The target was a Nif11 domain-containing protein from Eubacteriales, possibly a single domain of it: MDVGEKLEQLKNLSIADVSLKQRLLDTKTSETPLSDFCRIAREAGVELYEMDVVAFGEDSYAAMRRSTNGGGENAPLLKWENDAYEMFMAELEMI

The starting binder was a nanobody, numbered sequentially rather than by an antibody scheme: QVQLQESGGGLVQAGGSLRLSCAASGNTSGIDVLGWYRQAPGKEREFVAAINIDGSTSYADSVKGRFTISRDNAKNTVYLQMNSLKPEDTAVYYCASLPMRYWGQGTQVTVSS

Modelled complex:
């Protein structure tokens, strides 16, 4: 399972489990937010590690820019485009 | 507020080595990862390497086996050892933090053929 699939799995678990959702949101105020986020994900059965999340964010940003460079109107640019943690947290706030 | 200060850039011949440093000062609470990005003239900024507070690392494919990132948590400093440098490595190198994104001012690395 790649990192994008793991993040989607974690999002689906958070829809079903308000306690998990809140624990993930609370990492924003931690001294080590990404480390706590990945630890909570692993406790929920999603094998996420910090450097995989970092690499995914950078790879997704590069792929998104190639798509928009080809004329993709439906690839919005967000403030945290190369930060998968921040993008995930923004999505989590919306659900 | 966090300040990131890069040093160690310069001019080097192809095949040579440089060691970059990035010192983080201020309140580093909320920062797990420190890393390096680079931007060559006319190109977009690209990821180079990152290191987590626990010492785990990630590298861009273009630098694997040539660059090594390390950190000294007592000094809040990360290092990028760049070996077997190529002209394609010429860029301004920026230190950055995650998830609390701060950027350094950048340090120029120029690799002559």
């Amino acid at each position: 399972m790649d990192v994008g699939e793991k993040l989607e799995q974690l999002k689906n678990l958070s829809i079903a489990d308000v306690s998990l959702k809140q624990r993930l949101l609370d990492t924003k105020t931690s001294e080590t937010p990404l480390s706590d986020f990945c630890r909570i994900a692993r406790e929920a059965g999603v094998e996420l590690y910090e450097m995989d999340v970092v690499a995914f964010g950078e790879d997704s940003y590069a792929a998104m820019r190639r798509s928009t460079n080809g004329g993709g109107e439906n690839a919005p640019l967000l403030k945290w485009e190369n930060d998968a943690y921040e993008m995930f947290m923004a999505e989590l706030e919306m659900i | 507020q966090v300040q990131l200060q890069e040093s160690g850039g310069g001019l080097v011949q192809a095949g040579g080595s440089l060691r970059l440093s990035c010192a983080a000062s201020g309140n580093t609470s909320g920062i797990d990862v420190l890393g390096w990005y680079r931007q060559a003239p006319g190109k977009e900024r690209e990821f180079v390497a990152a290191i987590n507070i626990d010492g785990s690392t990630s590298y861009a494919d273009s630098v694997k086996g040539r660059f090594t990132i390390s950190r000294d948590n007592a000094k809040n400093t990360v290092y990028l050892q760049m070996n077997s440098l190529k002209p394609e490595d010429t860029a301004v190198y920026y230190c950055a933090s995650l998830p609390m994104r701060y950027w350094g001012q950048g340090t120029q690395v120029t690799v002559s053929s």

The site was largely helical and rich in acidic residues. In CDR1, the nanobody's Gly30 and Asp32 lay along target residues Glu31 to Ser35, and Val33 rested on Val54. CDR2 faced the target's Glu50 and Met51, while CDR3 reached Pro33, Val54, Asn82, Asp83 and Tyr85. From the framework, Tyr37 and Phe47 met the target's Glu58, and Glu44 paired with its Arg65.

All structures and changes in binding here were predicted by computer, and none was measured. Each mutant was made from, and compared with, the best design so far, called the reference.

The first mutant, V33Y+N52F, was predicted to bind much worse. The binder's Val33 had sat against the target's Val54, and its Asn52 against Glu50 and Met51. With aromatic rings at both positions, no reliable complex could be modelled. Crowding is a reasonable guess, though the blame cannot be assigned to either ring.

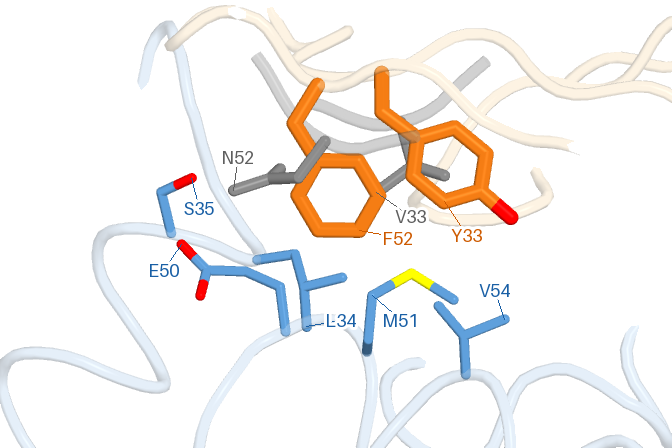
V33Y+N52F near target Leu34, Glu50, Met51 and Val54, with old side chains gray, new ones orange and target residues blue. Here and below, any dashes link polar atoms that lie close in one sampled model; the text follows the consensus of the predictions, so the two can differ.

I53L+L98P underperformed badly in silico, leaving the binder's placement uncertain. Ile53 in CDR2 had only grazed the target's Ser35, whereas Leu98 in CDR3 had packed against Val54 and Asp83. Proline offers less reach and constrains the backbone, making it the likelier suspect, but neither change was tried alone.

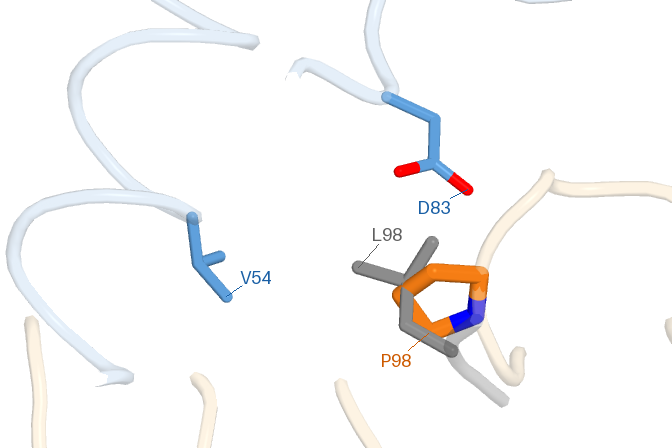
L98P laid onto the earlier pose, with target Val54 and Asp83.

For N52L+R101K, predicted binding was weaker. Leucine kept the contacts of CDR2's Asn52 with the target's Glu50 and Met51. In CDR3, lysine gave up Arg101's hydrogen bond to the target's Asn82 and leaned on Trp80 instead. The binder's Asp54 also no longer sat close to the like-charged Glu50, but any relief was apparently outweighed, perhaps by the lost bond or by leucine's lack of a polar group.

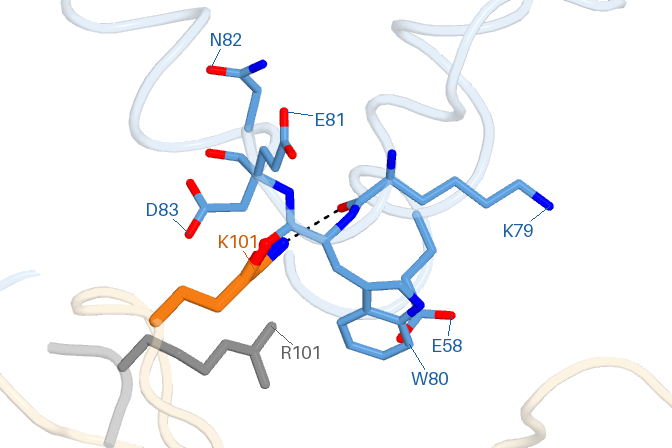
R101K among target Glu58, Trp80, Asn82 and Asp83.

P99L was predicted to destabilize the complex severely. Pro99 in CDR3 had nestled against the target's Pro33 and Tyr85, and with leucine no trustworthy pose emerged. Since both side chains are hydrophobic, what mattered was probably proline's compact shape or its restraint on the loop.

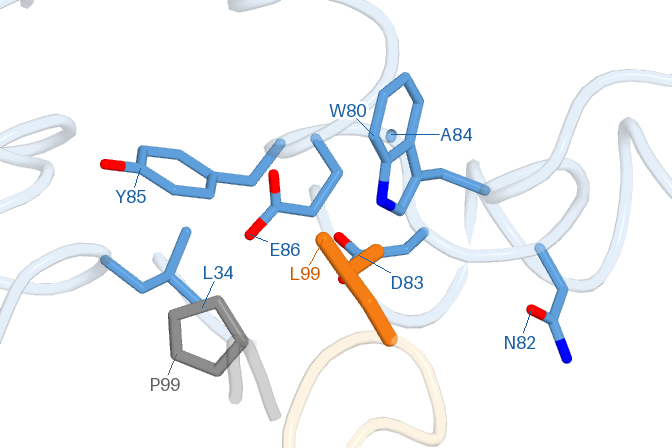
P99L superimposed on the earlier pose, near target Leu34, Asp83, Tyr85 and Glu86.

S29W was predicted to bind better and became the reference. Ser29 in CDR1 had hardly reached the target's Glu31. Tryptophan lay against Ser30 and Glu31, and the residue now hydrogen-bonded to the backbone of the target's Thr29 and Ser30. A broad ring with a hydrogen-bond donor seems suited to this edge of the site, where it could cover surface that serine had left exposed.

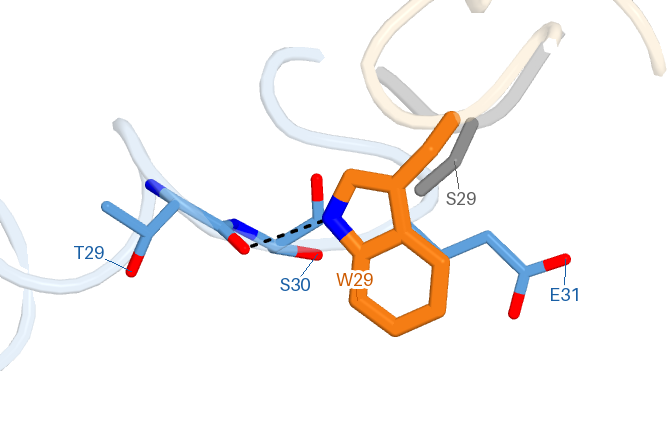
S29W beside target Thr29, Ser30 and Glu31.

N52K+S58W, made with Trp29 in place, was expected to hurt a great deal. These CDR2 positions had both touched the target's Met51, with Asn52 also against Glu50, and the mutant gave no dependable complex. Lysine might seem a natural partner for Glu50, but together the larger side chains may have overfilled the space around Met51.

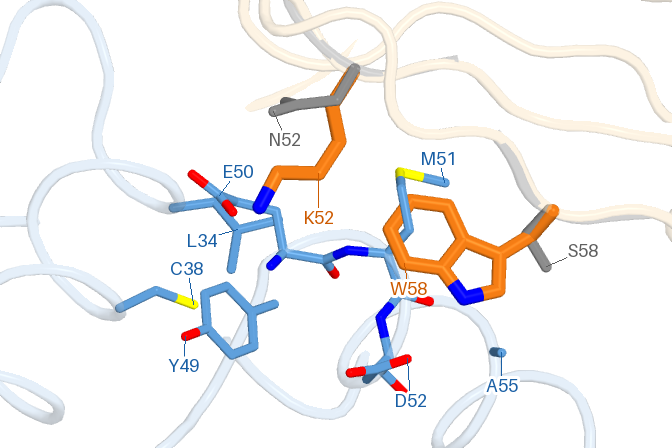
N52K+S58W laid onto the earlier pose, near target Glu50, Met51, Asp52 and Ala55.

With G30I, predicted binding was far weaker. Gly30 in CDR1 had made a backbone-to-backbone hydrogen bond with the target's Glu31, whereas isoleucine merely brushed Thr32 and the pose shifted. Neighbouring Trp29 lost its hold on the target's Thr29 and Ser30. New contacts, including hydrogen bonds from Trp29 to the target's Glu31 backbone and from Glu44 to its Tyr61, did not compensate. The loop may need a close approach or backbone angles that a branched residue cannot manage.

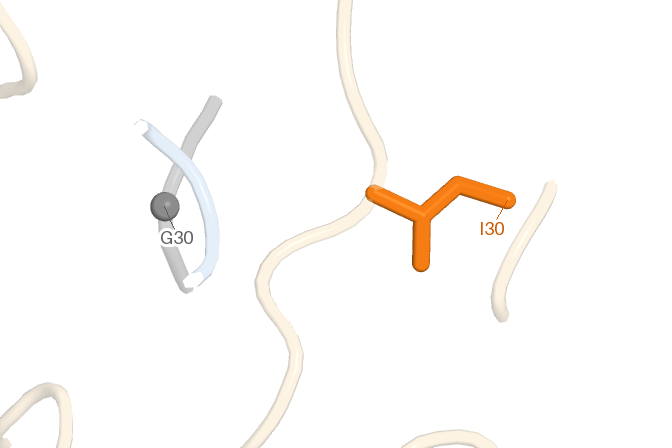
G30I with the old binder laid onto the new pose, no target residue being near enough to draw.

N52R on its own was predicted to bind much worse. In place of Asn52's fit against the target's Glu50 and Met51, there was no convincing pose at all. Of the replacements tried here, only leucine, roughly the size of asparagine, had appeared in a mutant that kept its pose. Limited room therefore seems to count for more than the chance of pairing with Glu50.

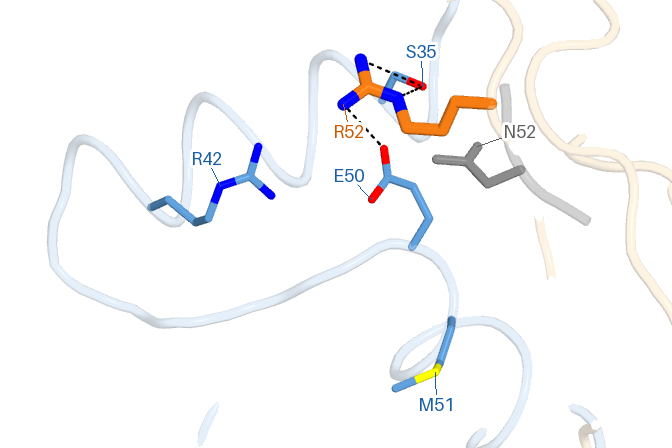
N52R with target Ser35, Arg42, Glu50 and Met51.

T57W left predicted binding essentially unchanged, and the reference was retained. Threonine and tryptophan alike only skimmed the target's Met51. This CDR2 side chain probably points mostly into solvent, where a larger ring has little to cover.

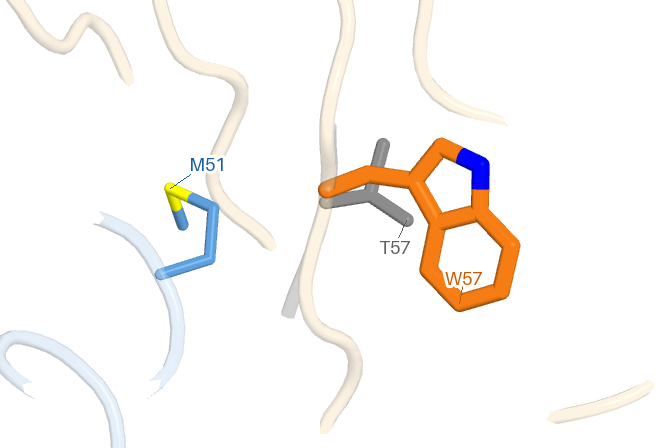
T57W next to target Met51.

W29R underperformed the reference in silico. Arginine kept the hydrogen bond to the target's Thr29 backbone and the packing on Glu31, but lost tryptophan's bond and packing with Ser30. It formed a salt bridge with Glu31, and another appeared between the binder's Arg101 and the target's Glu58. Exposed ion pairs often gain little over being hydrated, so the ring's fit along the loop was plausibly worth more.

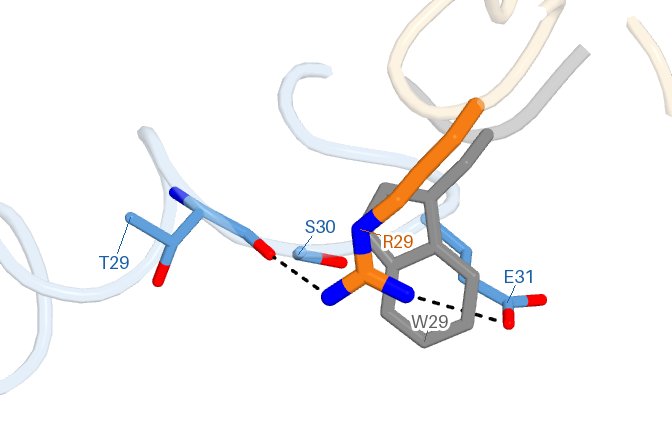
W29R against target Thr29, Ser30 and Glu31.

T57D was expected neither to help nor to hurt, and was not kept. Aspartate, like threonine, stayed at the fringe of the target's Met51. Indifference to both a large ring and a negative charge suggests that this side chain contributed little to the interface.

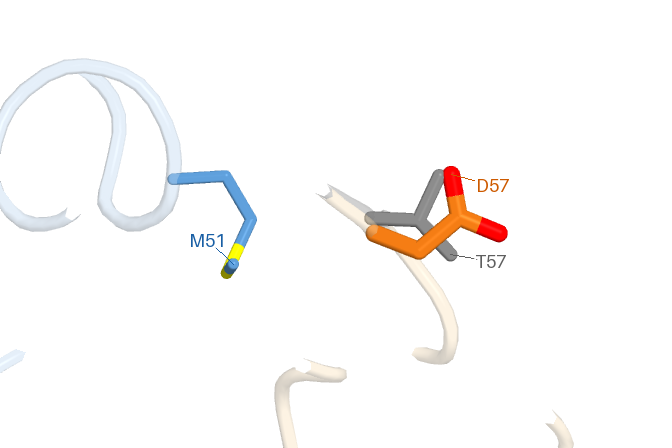
T57D alongside target Met51.

S58R was predicted to destabilize the complex. Arginine left Ser58's contact with the target's Met51 to lie on Ala55 and form a salt bridge with Asp59, while the binder's Asn52 also lost touch with Met51. The ion pair may not have repaid the cost of fixing a long, charged side chain over a nonpolar patch.

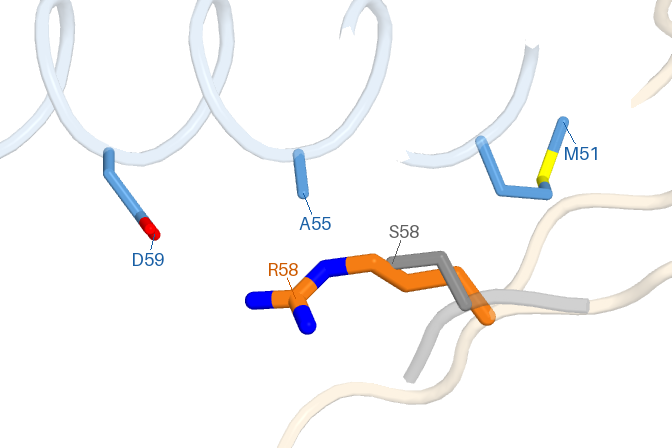
S58R with target Met51, Ala55 and Asp59.

P99L, now on the Trp29 background, was again predicted to bind far worse. Without proline against the target's Pro33 and Tyr85, the complex once more could not be modelled with confidence. The extra grip in CDR1 evidently could not make up for this change in CDR3.

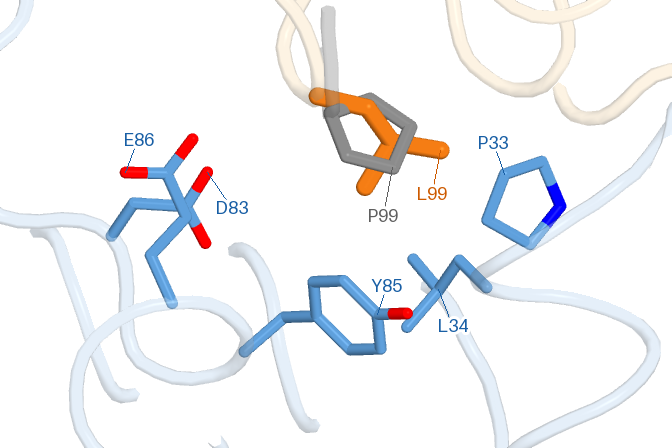
P99L near target Pro33, Leu34, Asp83 and Tyr85.

S58L+L98W outperformed the reference in silico and replaced it. In CDR2, leucine traded serine's contact with the target's Met51 for Val54 and Ala55, a good chemical match. In CDR3, tryptophan covered Val54 and Asp83, as leucine had, but with a larger surface. The binder's Tyr37 gained a hydrogen bond to the target's Asn82. Asn52 lost its contact with Met51, as in S58R, so that loss alone seems not to be decisive. Fuller burial of Val54 may explain the gain, though the two changes cannot be credited separately.

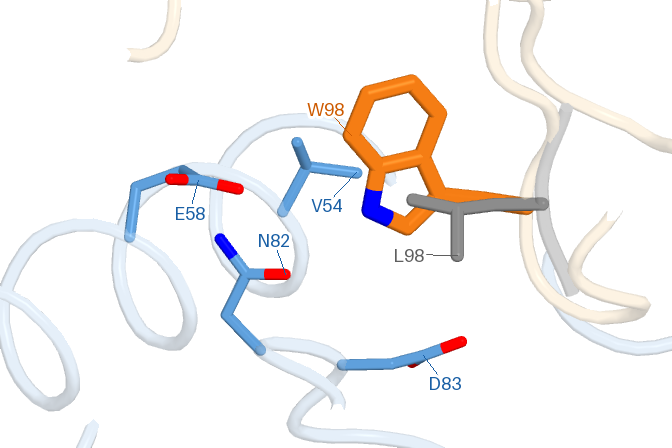
L98W with target Val54, Glu58, Asn82 and Asp83.

S56N, made on this new reference, was expected to hurt. Serine and asparagine were both only marginally in contact with the target's Met51. Elsewhere the binder's Asn52 regained Met51, and its Asp32 came close to the target's Glu50. That meeting of negative charges might account for the penalty, but the contacts at position 56 itself do not.

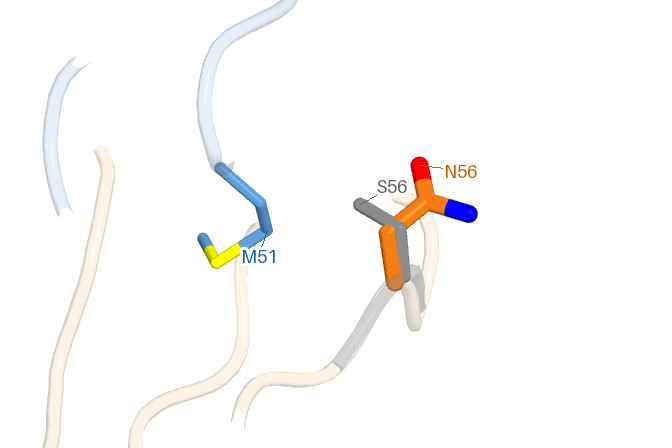
S56N beside target Met51.

Predicted binding was weaker with V33A. In the reference, this CDR1 valine packed against the target's Met51 as well as Val54, whereas alanine scarcely reached Met51. The binder's Asn52 picked up Met51, but its Glu44 lost packing with the target's Arg65. Removing valine's methyl groups probably left a gap over the hydrophobic patch.

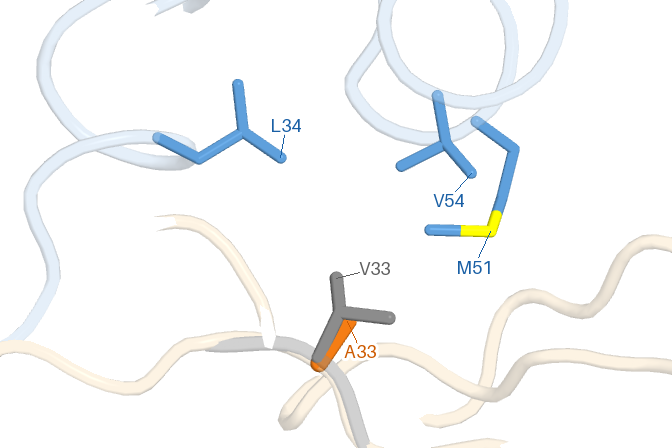
V33A near target Leu34, Met51 and Val54.

W98I+P99F was predicted to destabilize the complex greatly, and no credible pose remained. It altered both the CDR3 tryptophan lying on the target's Val54 and Asp83 and the proline lying on Pro33 and Tyr85. Given the P99L results, losing proline could be explanation enough, so little can be concluded about isoleucine at 98.

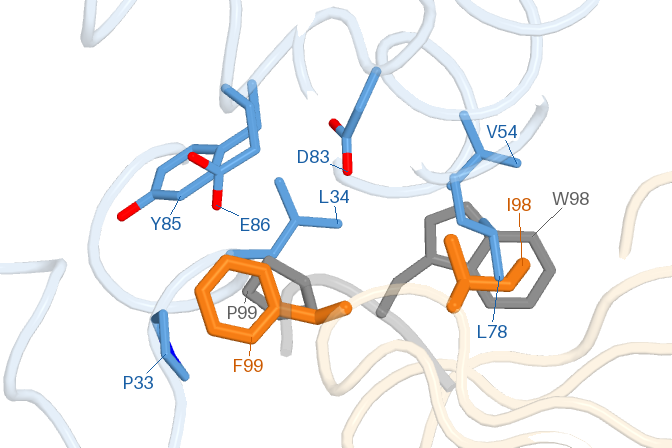
W98I+P99F among target Pro33, Val54, Asp83 and Tyr85.

The best design overall carried S29W+S58L+L98W. It was predicted to bind far better than the starting nanobody, with a confidently modelled interface.

Its sequence was: QVQLQESGGGLVQAGGSLRLSCAASGNTWGIDVLGWYRQAPGKEREFVAAINIDGSTLYADSVKGRFTISRDNAKNTVYLQMNSLKPEDTAVYYCASWPMRYWGQGTQVTVSS

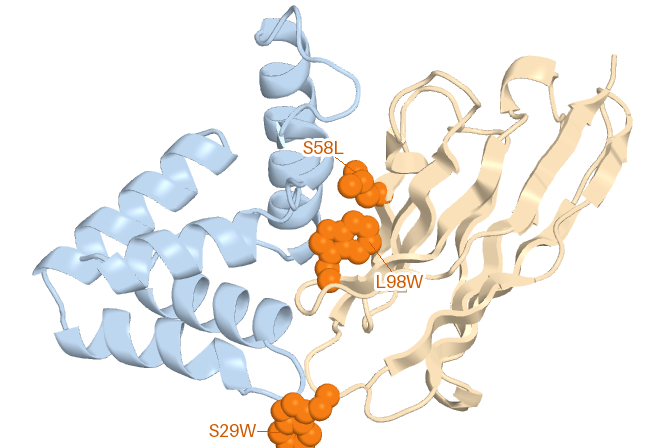
The whole final complex, with the target pale blue, the binder pale orange and side chains that differ from the start as orange spheres.

For this target, the predictions favor close-fitting, mostly nonpolar side chains over the patch formed by Met51, Val54 and Ala55: valine at binder position 33 and, as a pair, leucine at 58 and tryptophan at 98. They favor tryptophan at 29 along the target's Thr29 to Glu31, glycine at 30 beside it, and proline at 99 against Pro33 and Tyr85. Asparagine at 52 and serine at 56 are best retained, while position 57 appears tolerant.

Polar contacts complete the modelled interface: binder Asp32 with target Leu34 and Ser35, Tyr37 with Glu58 and Asn82, Glu44 with Arg65, and Arg101 with Asn82. Phe47 adds packing on Glu58. None of these binder residues was changed alone, so their individual worth is uncertain.

The predictions argue against long or bulky side chains at 52, shrinking Val33, and replacing Gly30 or Pro99. They also discourage adding positive charge simply because the site is acidic: arginine at 29, 52 or 58 weakened predicted binding, even where it formed a salt bridge.